Student: Which surface of the target, a Myxococcota response regulator, does this nanobody cover?

Target sequence: MRILVVEDQDSIRKMIEALVQARGYSVTAVANGAKAIDVATTDPPKLVLLDLMLPGQYDGFEVCRRLRADPTTRSIPVIIISALDDPDSRAKATDAGANAYYTKPFSPIALLKEIERQVGAG

Starting nanobody: QVQLVESGGGLVQSGDSLRLSCTASGRISGPRPMGWYRQAPGKRRELVADIINEDMIMYADSVKGRFTISRDNTKDTVYLQMNSLKPEDTAVYYCNAINIGLLEEYWGKGTQVTVSS

The predicted pose of the binder on its target:
Amino acid sequence: MRILVVEDQDSIRKMIEALVQARGYSVTAVANGAKAIDVATTDPPKLVLLDLMLPGQYDGFEVCRRLRADPTTRSIPVIIISALDDPDSRAKATDAGANAYYTKPFSPIALLKEIERQVGAG
Amino acid sequence: QVQLVESGGGLVQSGDSLRLSCTASGRISGPRPMGWYRQAPGKRRELVADIINEDMIMYADSVKGRFTISRDNTKDTVYLQMNSLKPEDTAVYYCNAINIGLLEEYWGKGTQVTVSS
């Protein structure tokens, strides 16, 4: 099973990769939204971990909306991991089609349990 | 069974430093995130910092630049160097360790840090 990680901060991206790989998942990690859309469309992952604050043309809200608009990717679970903690950002992420929302800093065990829940829920 | 033992808490003045340590014992296989959480009276337990290794560290914004987490794998020990302490840092500090393979987490009993103004 392969997980797509979309995170531009190196230390956090490496930590997430290590956590997820230790659970036996294959990982593709990218640092921007355009690459995330490209990878997800070309080789659809089982789940996407998505930061909302991404550099470049597409922020995480737009990435999530585009994944939902494309038949190839519309059913893939999306877990948000973001420094944004306000109710408007959470509502906007839900409207864009996110399945769960975690703020930074996150509990590693809580994130891993959510990944297992989303993947197992099918 | 994994046991975590914290030490280094105490009463200090605003601006002082403290160094917390936590040693893990027992069977934990594979990569092991360890970290520090804190809980002030009437507040939820919050993540302060965690570490897998020196390249994989996460801090709460409220402590970034003042606290440093580090780890000595030869002793299964994690440290929290707390500089420029503020009264807002007053809390019980808990050590946490995670067995990723079993999806289990372990907690110490906590150590009190009190920062007077």
């Amino acid at each position: 099973m392969r997980i797509l990680v979309v995170e531009d901060q190196d230390s956090i991206r490496k930590m997430i990769e290590a956590l997820v790989q230790a659970r036996g998942y294959s990982v593709t990690a990218v640092a921007n939204g355009a690459k995330a859309i490209d990878v997800a469309t070309t080789d659809p992952p089982k789940l996407v971990l998505l930061d909302l604050m991404l550099p470049g043309q597409y922020d995480g809200f737009e990435v999530c909306r585009r994944l939902r608009a494309d038949p190839t990717t519309r059913s893939i679970p999306v877990i948000i991991i973001s420094a944004l903690d306000d109710p408007d950002s959470r509502a906007k992420a839900t409207d864009a089609g996110a399945n769960a929302y975690y703020t930074k800093p996150f509990s590693p065990i809580a994130l891993l349990k959510e990944i297992e829940r989303q993947v197992g829920a099918g | 069974q994994v046991q975590l033992v914290e030490s280094g808490g105490g009463l200090v003045q605003s601006g002082d430093s403290l160094r917390l340590s936590c040693t893990a014992s027992g069977r934990i296989s594979g990569p092991r995130p360890m970290g520090w959480y804190r809980q002030a009276p009437g507040k939820r337990r919050e993540l302060v910092a965690d570490i897998i290794n020196e390249d994989m560290i996460m801090y709460a914004d409220s402590v970034k630049g003042r606290f440093t987490i580090s780890r000595d794998n030869t002793k299964d020990t994690v440290y929290l160097q707390m500089n420029s302490l503020k009264p807002e840092d007053t809390a019980v500090y808990y050590c946490n360790a995670i067995n990723i393979g079993l999806l289990e987490e372990y907690w110490g009993k906590g150590t009190q840090v009190t920062v007077s103004s």

Tutor: It covers a largely hydrophobic patch: target Met15, Leu19, Pro108, Ile109 and Leu112 on helices and Pro105 and Phe106 in a loop, alongside polar Ser11 and Arg23. Numbering is sequential along each chain, not an antibody scheme. All structures and outcomes here are computed, so real binding may differ.

Student: I'll name binder residues first, then the target residues they touch. Ile52→Leu, Tyr59→Lys and Leu103→Pro come together. Ile52 rests on Met15 and Leu19, Tyr59 grazes Pro105, and Leu103 meets Arg23, Leu112 and Lys113. True or false: this costs binding.

Tutor: True, predicted binding falls sharply, and no reliable pose emerges. Proline may distort CDR3, though its effect isn't isolated.

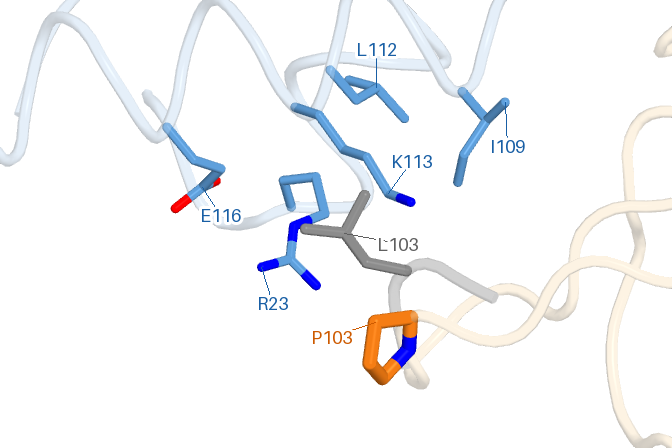
Leu103→Pro overlaid on the earlier pose, old side chain gray and new orange, with target residues including Arg23 and Leu112 blue. These views use one predicted model apiece and draw its polar contacts as dashes; the text follows the consensus of the predictions, so the two can differ.

Student: How does Met56→Ser, Ile57→Leu and Leu103→Asp rank? Met56 contacts Lys14, Met15 and Ala18, and Ile57's backbone hydrogen-bonds to Ser11.

Tutor: Far below the start, as modelled. Asp103 forms a salt bridge with target Arg23, but loses leucine's packing, and two CDR3 backbone bonds to Arg23 disappear. The charge pair apparently cannot compensate.

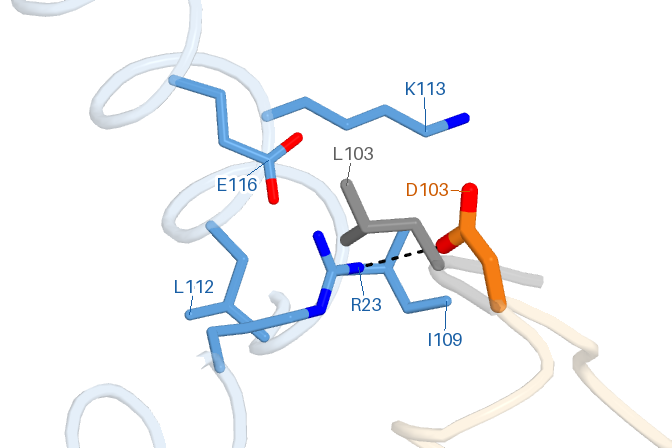
Leu103→Asp beside target Arg23, Leu112 and Lys113.

Student: Would Pro33→Leu, Asp50→Val, Leu103→Ile and Glu104→Pro change binding? Pro33 brushes Leu19, Asp50 skims Met15, Phe106 and Pro108, and Glu104 grazes Ile109.

Tutor: Yes, it is predicted to be much weaker. Without a dependable pose, contacts cannot explain why.

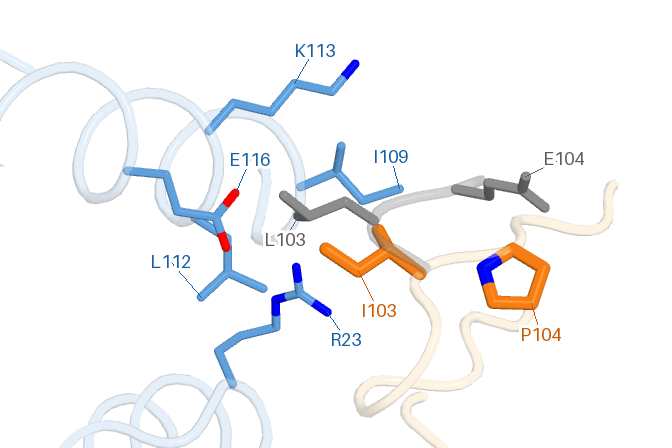
Leu103→Ile and Glu104→Pro with target Arg23 and Ile109.

Student: Take Asp55→Tyr, Met56→Glu, Met58→Asn and Tyr59→Ser. Asp55's backbone bonds to Ser11; Met58 covers Met15, Pro105 and Phe106. Is binding lost?

Tutor: A large loss is predicted, with no settled pose. Making both methionines polar plausibly strips hydrophobic cover from target Met15.

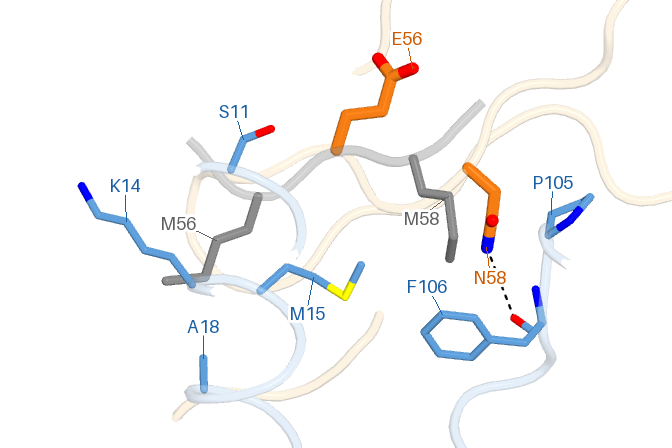
Met58→Asn and Met56→Glu with target Met15 and Phe106.

Student: Where does Asp55→Gln, Ile57→Arg and Leu102→Tyr rank? The first two positions bond to Ser11, while Leu102 hardly reaches Arg23.

Tutor: Below the start in predicted binding. Both Ser11 bonds vanish, and Tyr102 stays peripheral, probably offering little in return.

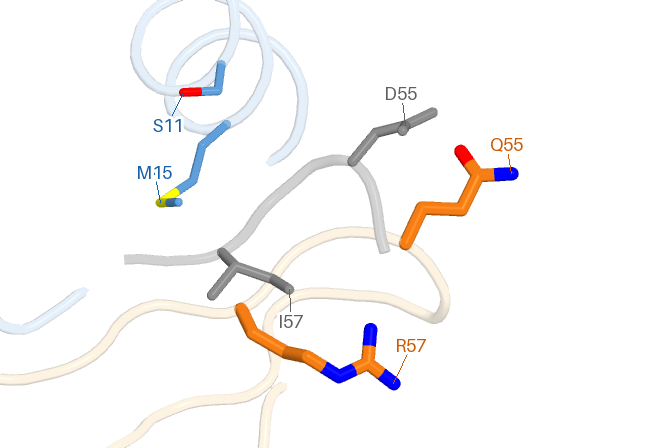
Ile57→Arg and Asp55→Gln near target Ser11 and Met15.

Student: Would Ser29→Asp, Ile57→Thr and Met58→Arg make a difference? Ser29 has no lasting contact, unlike Ile57 at Ser11 and Met58 against Met15 and the loop.

Tutor: Yes, stronger binding is expected, making this mutant the current lead. Arg58 lies against target Met15 and Pro108 and hydrogen-bonds to Phe106's backbone. Its greasy stem and polar tip probably outweigh the lost Ser11 bonds, as Asp29 and Thr57 make no steady contact.

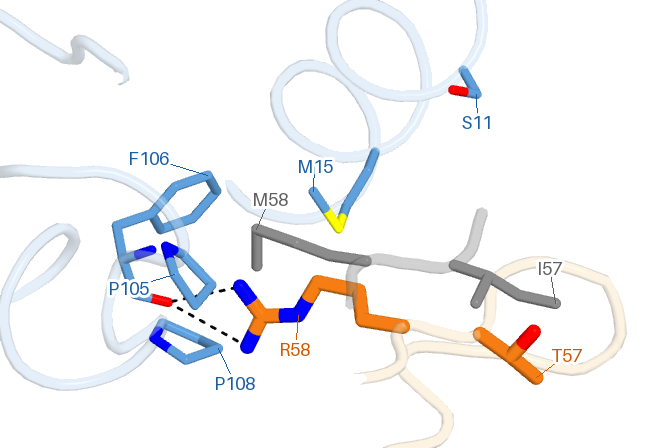
Met58→Arg and Ile57→Thr near target Met15, Phe106 and Pro108.

Student: From that lead, consider Pro33→Trp, Arg58→Glu and Ile98→Asn. Ile98 sits on Pro108 and Ile109. True or false: binding suffers.

Tutor: True, in the prediction. Trp33 gains broad packing and Asn98 keeps its neighbours, but Glu58 cannot donate the bond to target Phe106, a likely cost.

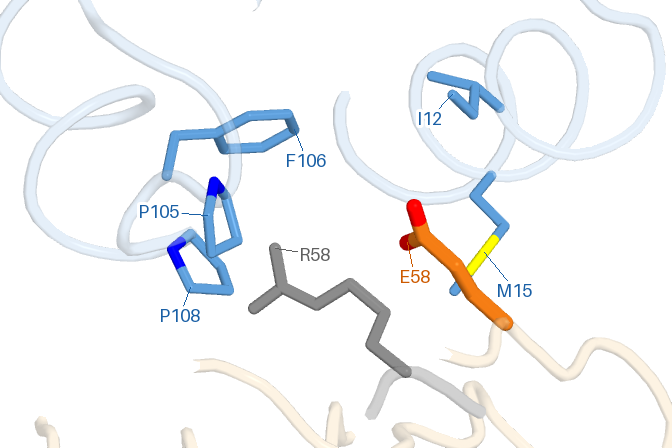
Arg58→Glu beside target Met15 and Phe106.

Student: How would you rank Ile98→Leu, Ile100→Lys, Leu103→Asn and Glu104→Leu? Ile100 contacts Ala22, Arg23 and Leu112, and its backbone bonds to Arg23.

Tutor: Far below the current lead, with no trustworthy computed pose. Polar side chains at binder positions 100 and 103 probably suit target Leu112 poorly.

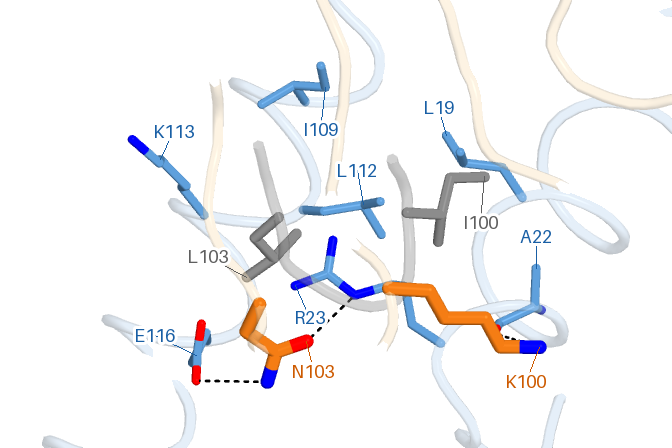
Leu103→Asn and Ile100→Lys with target Arg23 and Leu112.

Student: Would Pro33→Leu, Ile52→Leu, Asp55→Gly and Gly101→Leu alter binding? Pro33 and Ile52 adjoin Leu19, Asp55 now lacks a steady partner, and Gly101's backbone bonds to Arg23.

Tutor: Yes, predicted binding strengthens, and all four carry forward. Leu33 reaches target Met15 and Pro108, Leu52 adds Ala18, Leu101 keeps its bond, and binder Thr57 gains one to Ser11. Fuller hydrophobic packing may be responsible. Leu33 and Leu52 each appeared in a losing mutant, so accompanying replacements matter.

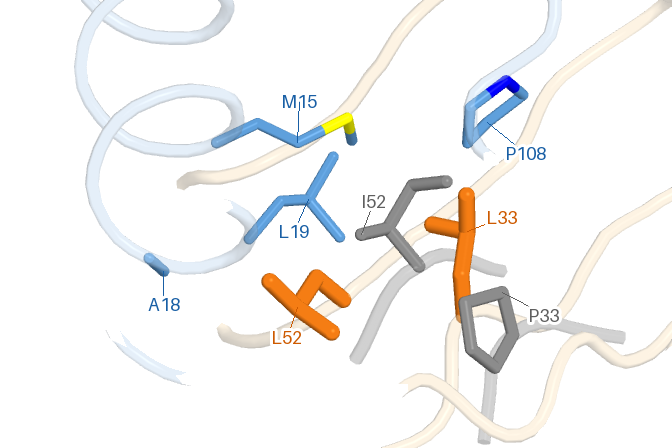
Ile52→Leu and Pro33→Leu among target Met15, Ala18 and Pro108.

Student: Gly55→Gln, Leu102→Pro and Glu104→Val change residues that skim Ser11 and Lys14, Arg23, and Ile109, respectively. True or false: they cost binding.

Tutor: True, as modelled. All three remain marginal, but binder Leu101 loses its backbone bond to Arg23, perhaps because the adjacent proline reshapes the loop.

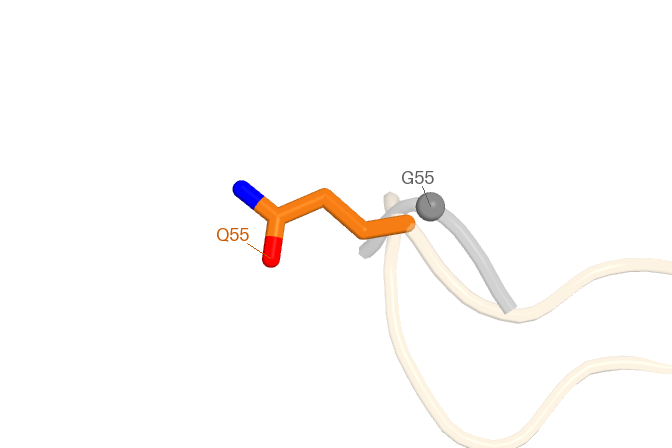
Gly55→Gln, with no target residue near enough to draw.

Student: Where does Leu52→Val, Thr57→Ser, Arg58→Leu and Leu101→Met stand? Leu52 covers Met15, Ala18 and Leu19; the others bond to Ser11, Phe106 and Arg23, respectively.

Tutor: Its predicted binding is far below the current lead's. Val52 retains only Met15. Leu58 finds target Ser11, Ile12 and Met15, but the Phe106 and Ser11 bonds go. Shorter reach and lost bonds probably both contribute.

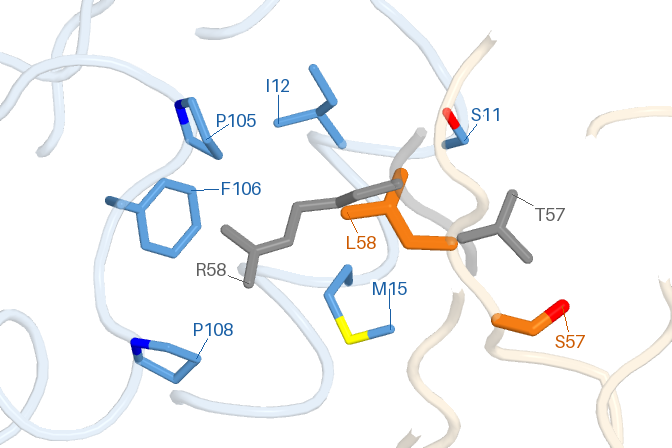
Arg58→Leu and Thr57→Ser near target Ser11, Met15 and Phe106.

Student: Would Arg32→Trp, Glu54→Pro and Met56→Val bind differently? Only Met56 has steady contacts, with Lys14, Met15 and Ala18.

Tutor: Yes, more strongly by prediction, so this becomes the current lead. Val56 touches only Met15, Trp32 and Pro54 have no steady partners, and binder Ile100 regains Leu112 while other contacts lapse. The contacts don't clearly explain the gain.

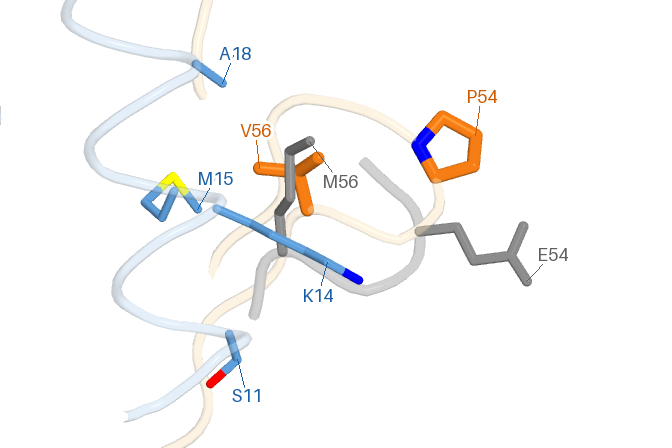
Met56→Val and Glu54→Pro with target Lys14 and Met15.

Student: Consider Ile98→Leu, Ile100→Gln and Leu102→Trp, where Ile100 now spans Leu19, Ala22, Arg23 and Leu112. Does binding drop?

Tutor: It is expected to drop steeply, and the pose is uncertain. Glutamine, like lysine earlier, may be too polar for position 100.

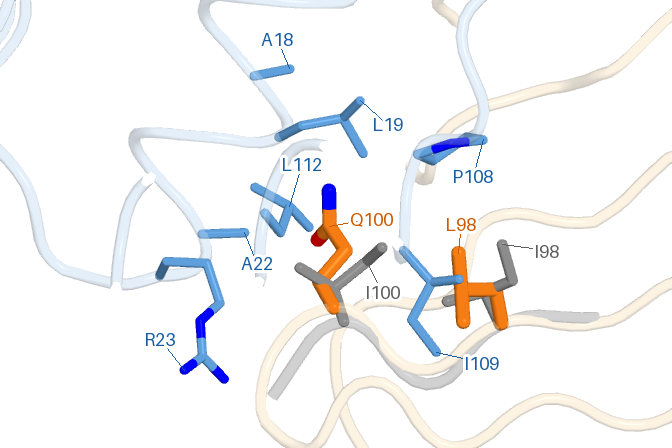
Ile100→Gln and Ile98→Leu overlaid on the earlier pose, near target Leu19, Ile109 and Leu112.

Student: How does Pro31→Ile, Leu33→Trp and Glu105→Leu compare? Pro31 meets Ala22, Leu33 meets Met15 and Pro108, and Glu105 leans on Ile109.

Tutor: It is modelled far below the current lead. Ile31 keeps Ala22 and Trp33 adds Leu19, but Leu105 nearly leaves Ile109. That loss or tryptophan's bulk might be responsible.

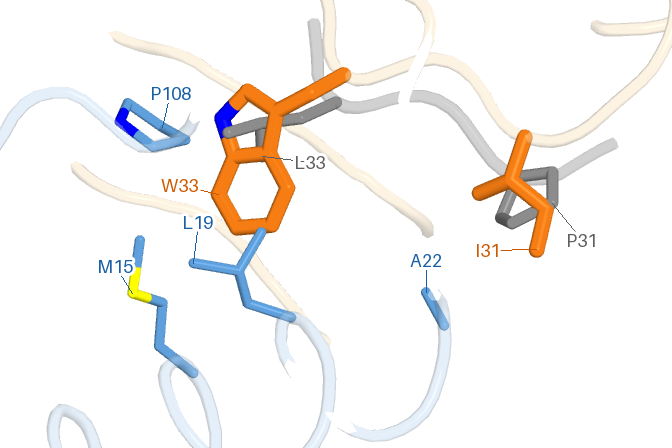
Leu33→Trp and Pro31→Ile near target Met15, Leu19 and Ala22.

Student: Would Ile98→Leu, Leu101→Phe, Leu102→Phe and Leu103→Ile change anything? Together these positions cover Arg23, Pro108, Ile109, Leu112 and Lys113.

Tutor: No, predicted binding is essentially unchanged, and the current lead stays. Leu98 and Ile103 preserve their packing, Ile103 adds target Glu116, and Phe101 keeps the backbone bond. These hydrophobic exchanges seem tolerated.

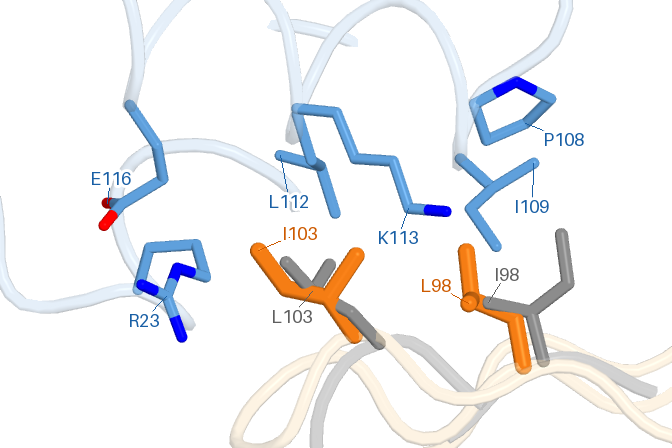
Leu103→Ile and Ile98→Leu against target Pro108, Ile109 and Leu112.

Student: Leu33→Trp, Arg58→Trp and Ile98→Leu alter residues contacting Met15, Phe106, Pro108 and Ile109. True or false: binding declines.

Tutor: True, the predicted loss is large, with no convincing pose. Two tryptophans may overcrowd the space around target Met15.

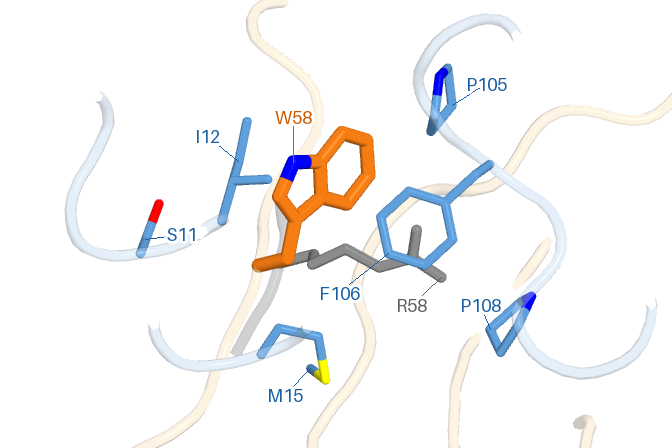
Arg58→Trp overlaid on the earlier pose, beside target Met15 and Phe106.

Student: How should Leu33→Val, Leu52→Phe and Ile100→Leu rank? Leu52 now rests on Ala18 alone, while Leu33 and Ile100 sit as before.

Tutor: Level in predicted binding, so the current lead remains. Val33 makes only glancing contact and Leu100 loses target Leu112, while Phe52 adds Met15, possibly compensating.

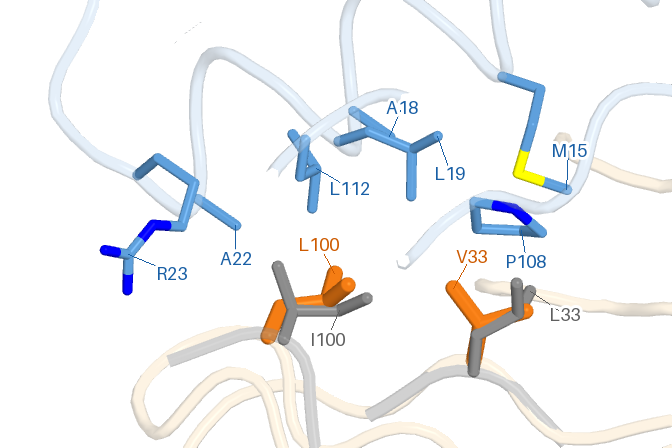
Ile100→Leu and Leu33→Val near target Met15, Leu19 and Leu112.

Student: Would Leu33→Phe, Asp50→Arg and Leu52→Glu affect binding? Leu33 contacts Met15 and Pro108, Asp50 grazes Met15, and Leu52 meets Ala18.

Tutor: Yes, far weaker binding is expected, without a reliable pose. New charges and extra bulk probably fit this hydrophobic patch badly.

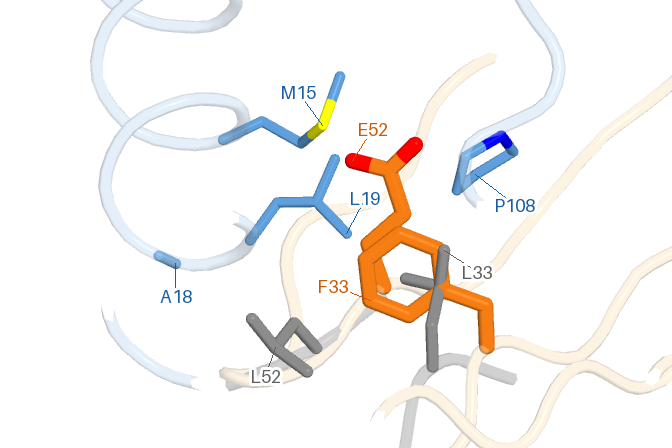
Leu33→Phe and Leu52→Glu with target Met15 and Ala18.

Student: Take Thr57→Gln, Ile98→Glu and Leu103→Met. Thr57 brushes Ser11 and Met15, while both CDR3 residues press on Ile109 and its neighbours. Is binding lost?

Tutor: Yes, by prediction. The replacements keep their contacts, but binder Glu105 loses Ile109. A charge at position 98, against nonpolar target Pro108 and Ile109, is probably unfavorable.

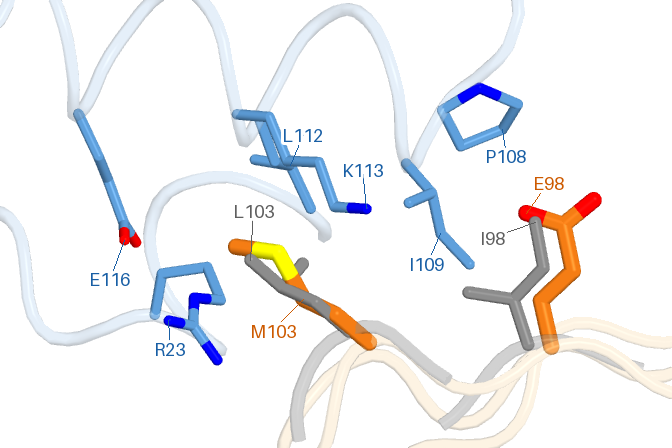
Leu103→Met and Ile98→Glu beside target Pro108, Ile109 and Leu112.

Student: Which design is best overall?

Tutor: The lead that gained Trp32, Pro54 and Val56, which is predicted to bind far better than the start. It also carries Asp29, Leu33, Leu52, Gly55, Thr57, Arg58 and Leu101.

Final sequence: QVQLVESGGGLVQSGDSLRLSCTASGRIDGPWLMGWYRQAPGKRRELVADILNPGVTRYADSVKGRFTISRDNTKDTVYLQMNSLKPEDTAVYYCNAINILLLEEYWGKGTQVTVSS

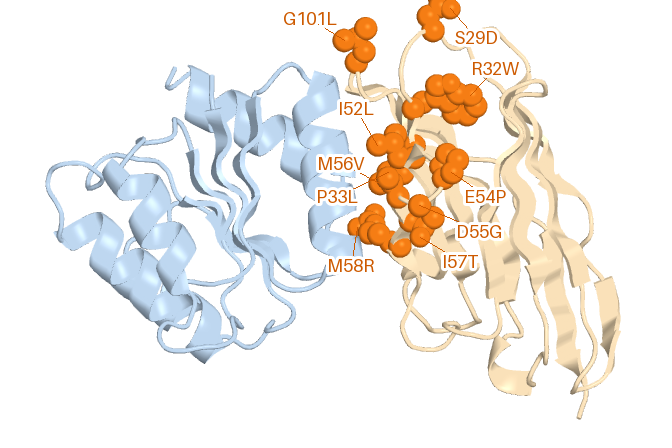
The final complex, target pale blue and binder pale orange, with side chains that differ from the start as orange spheres.

Student: What does this target want from a binder?

Tutor: The predictions favor moderately sized hydrophobic side chains at binder positions 33, 52 and 56, around target Met15 and Ala18, although Phe52 is tolerated alongside Val33. They favor arginine at 58, packing against target Met15 while bonding to Phe106's backbone. In CDR3, they favor isoleucine or leucine at 98, 100 and 103, covering target Leu19, Pro108, Ile109 and Leu112, with the backbone at 100 and 101 bonding to Arg23.

They argue against polar replacements at 98, 100 and 103, large aromatics at 33, proline at 102 through 104, and giving up Arg58. Because every mutant combines replacements, each preference remains an inference.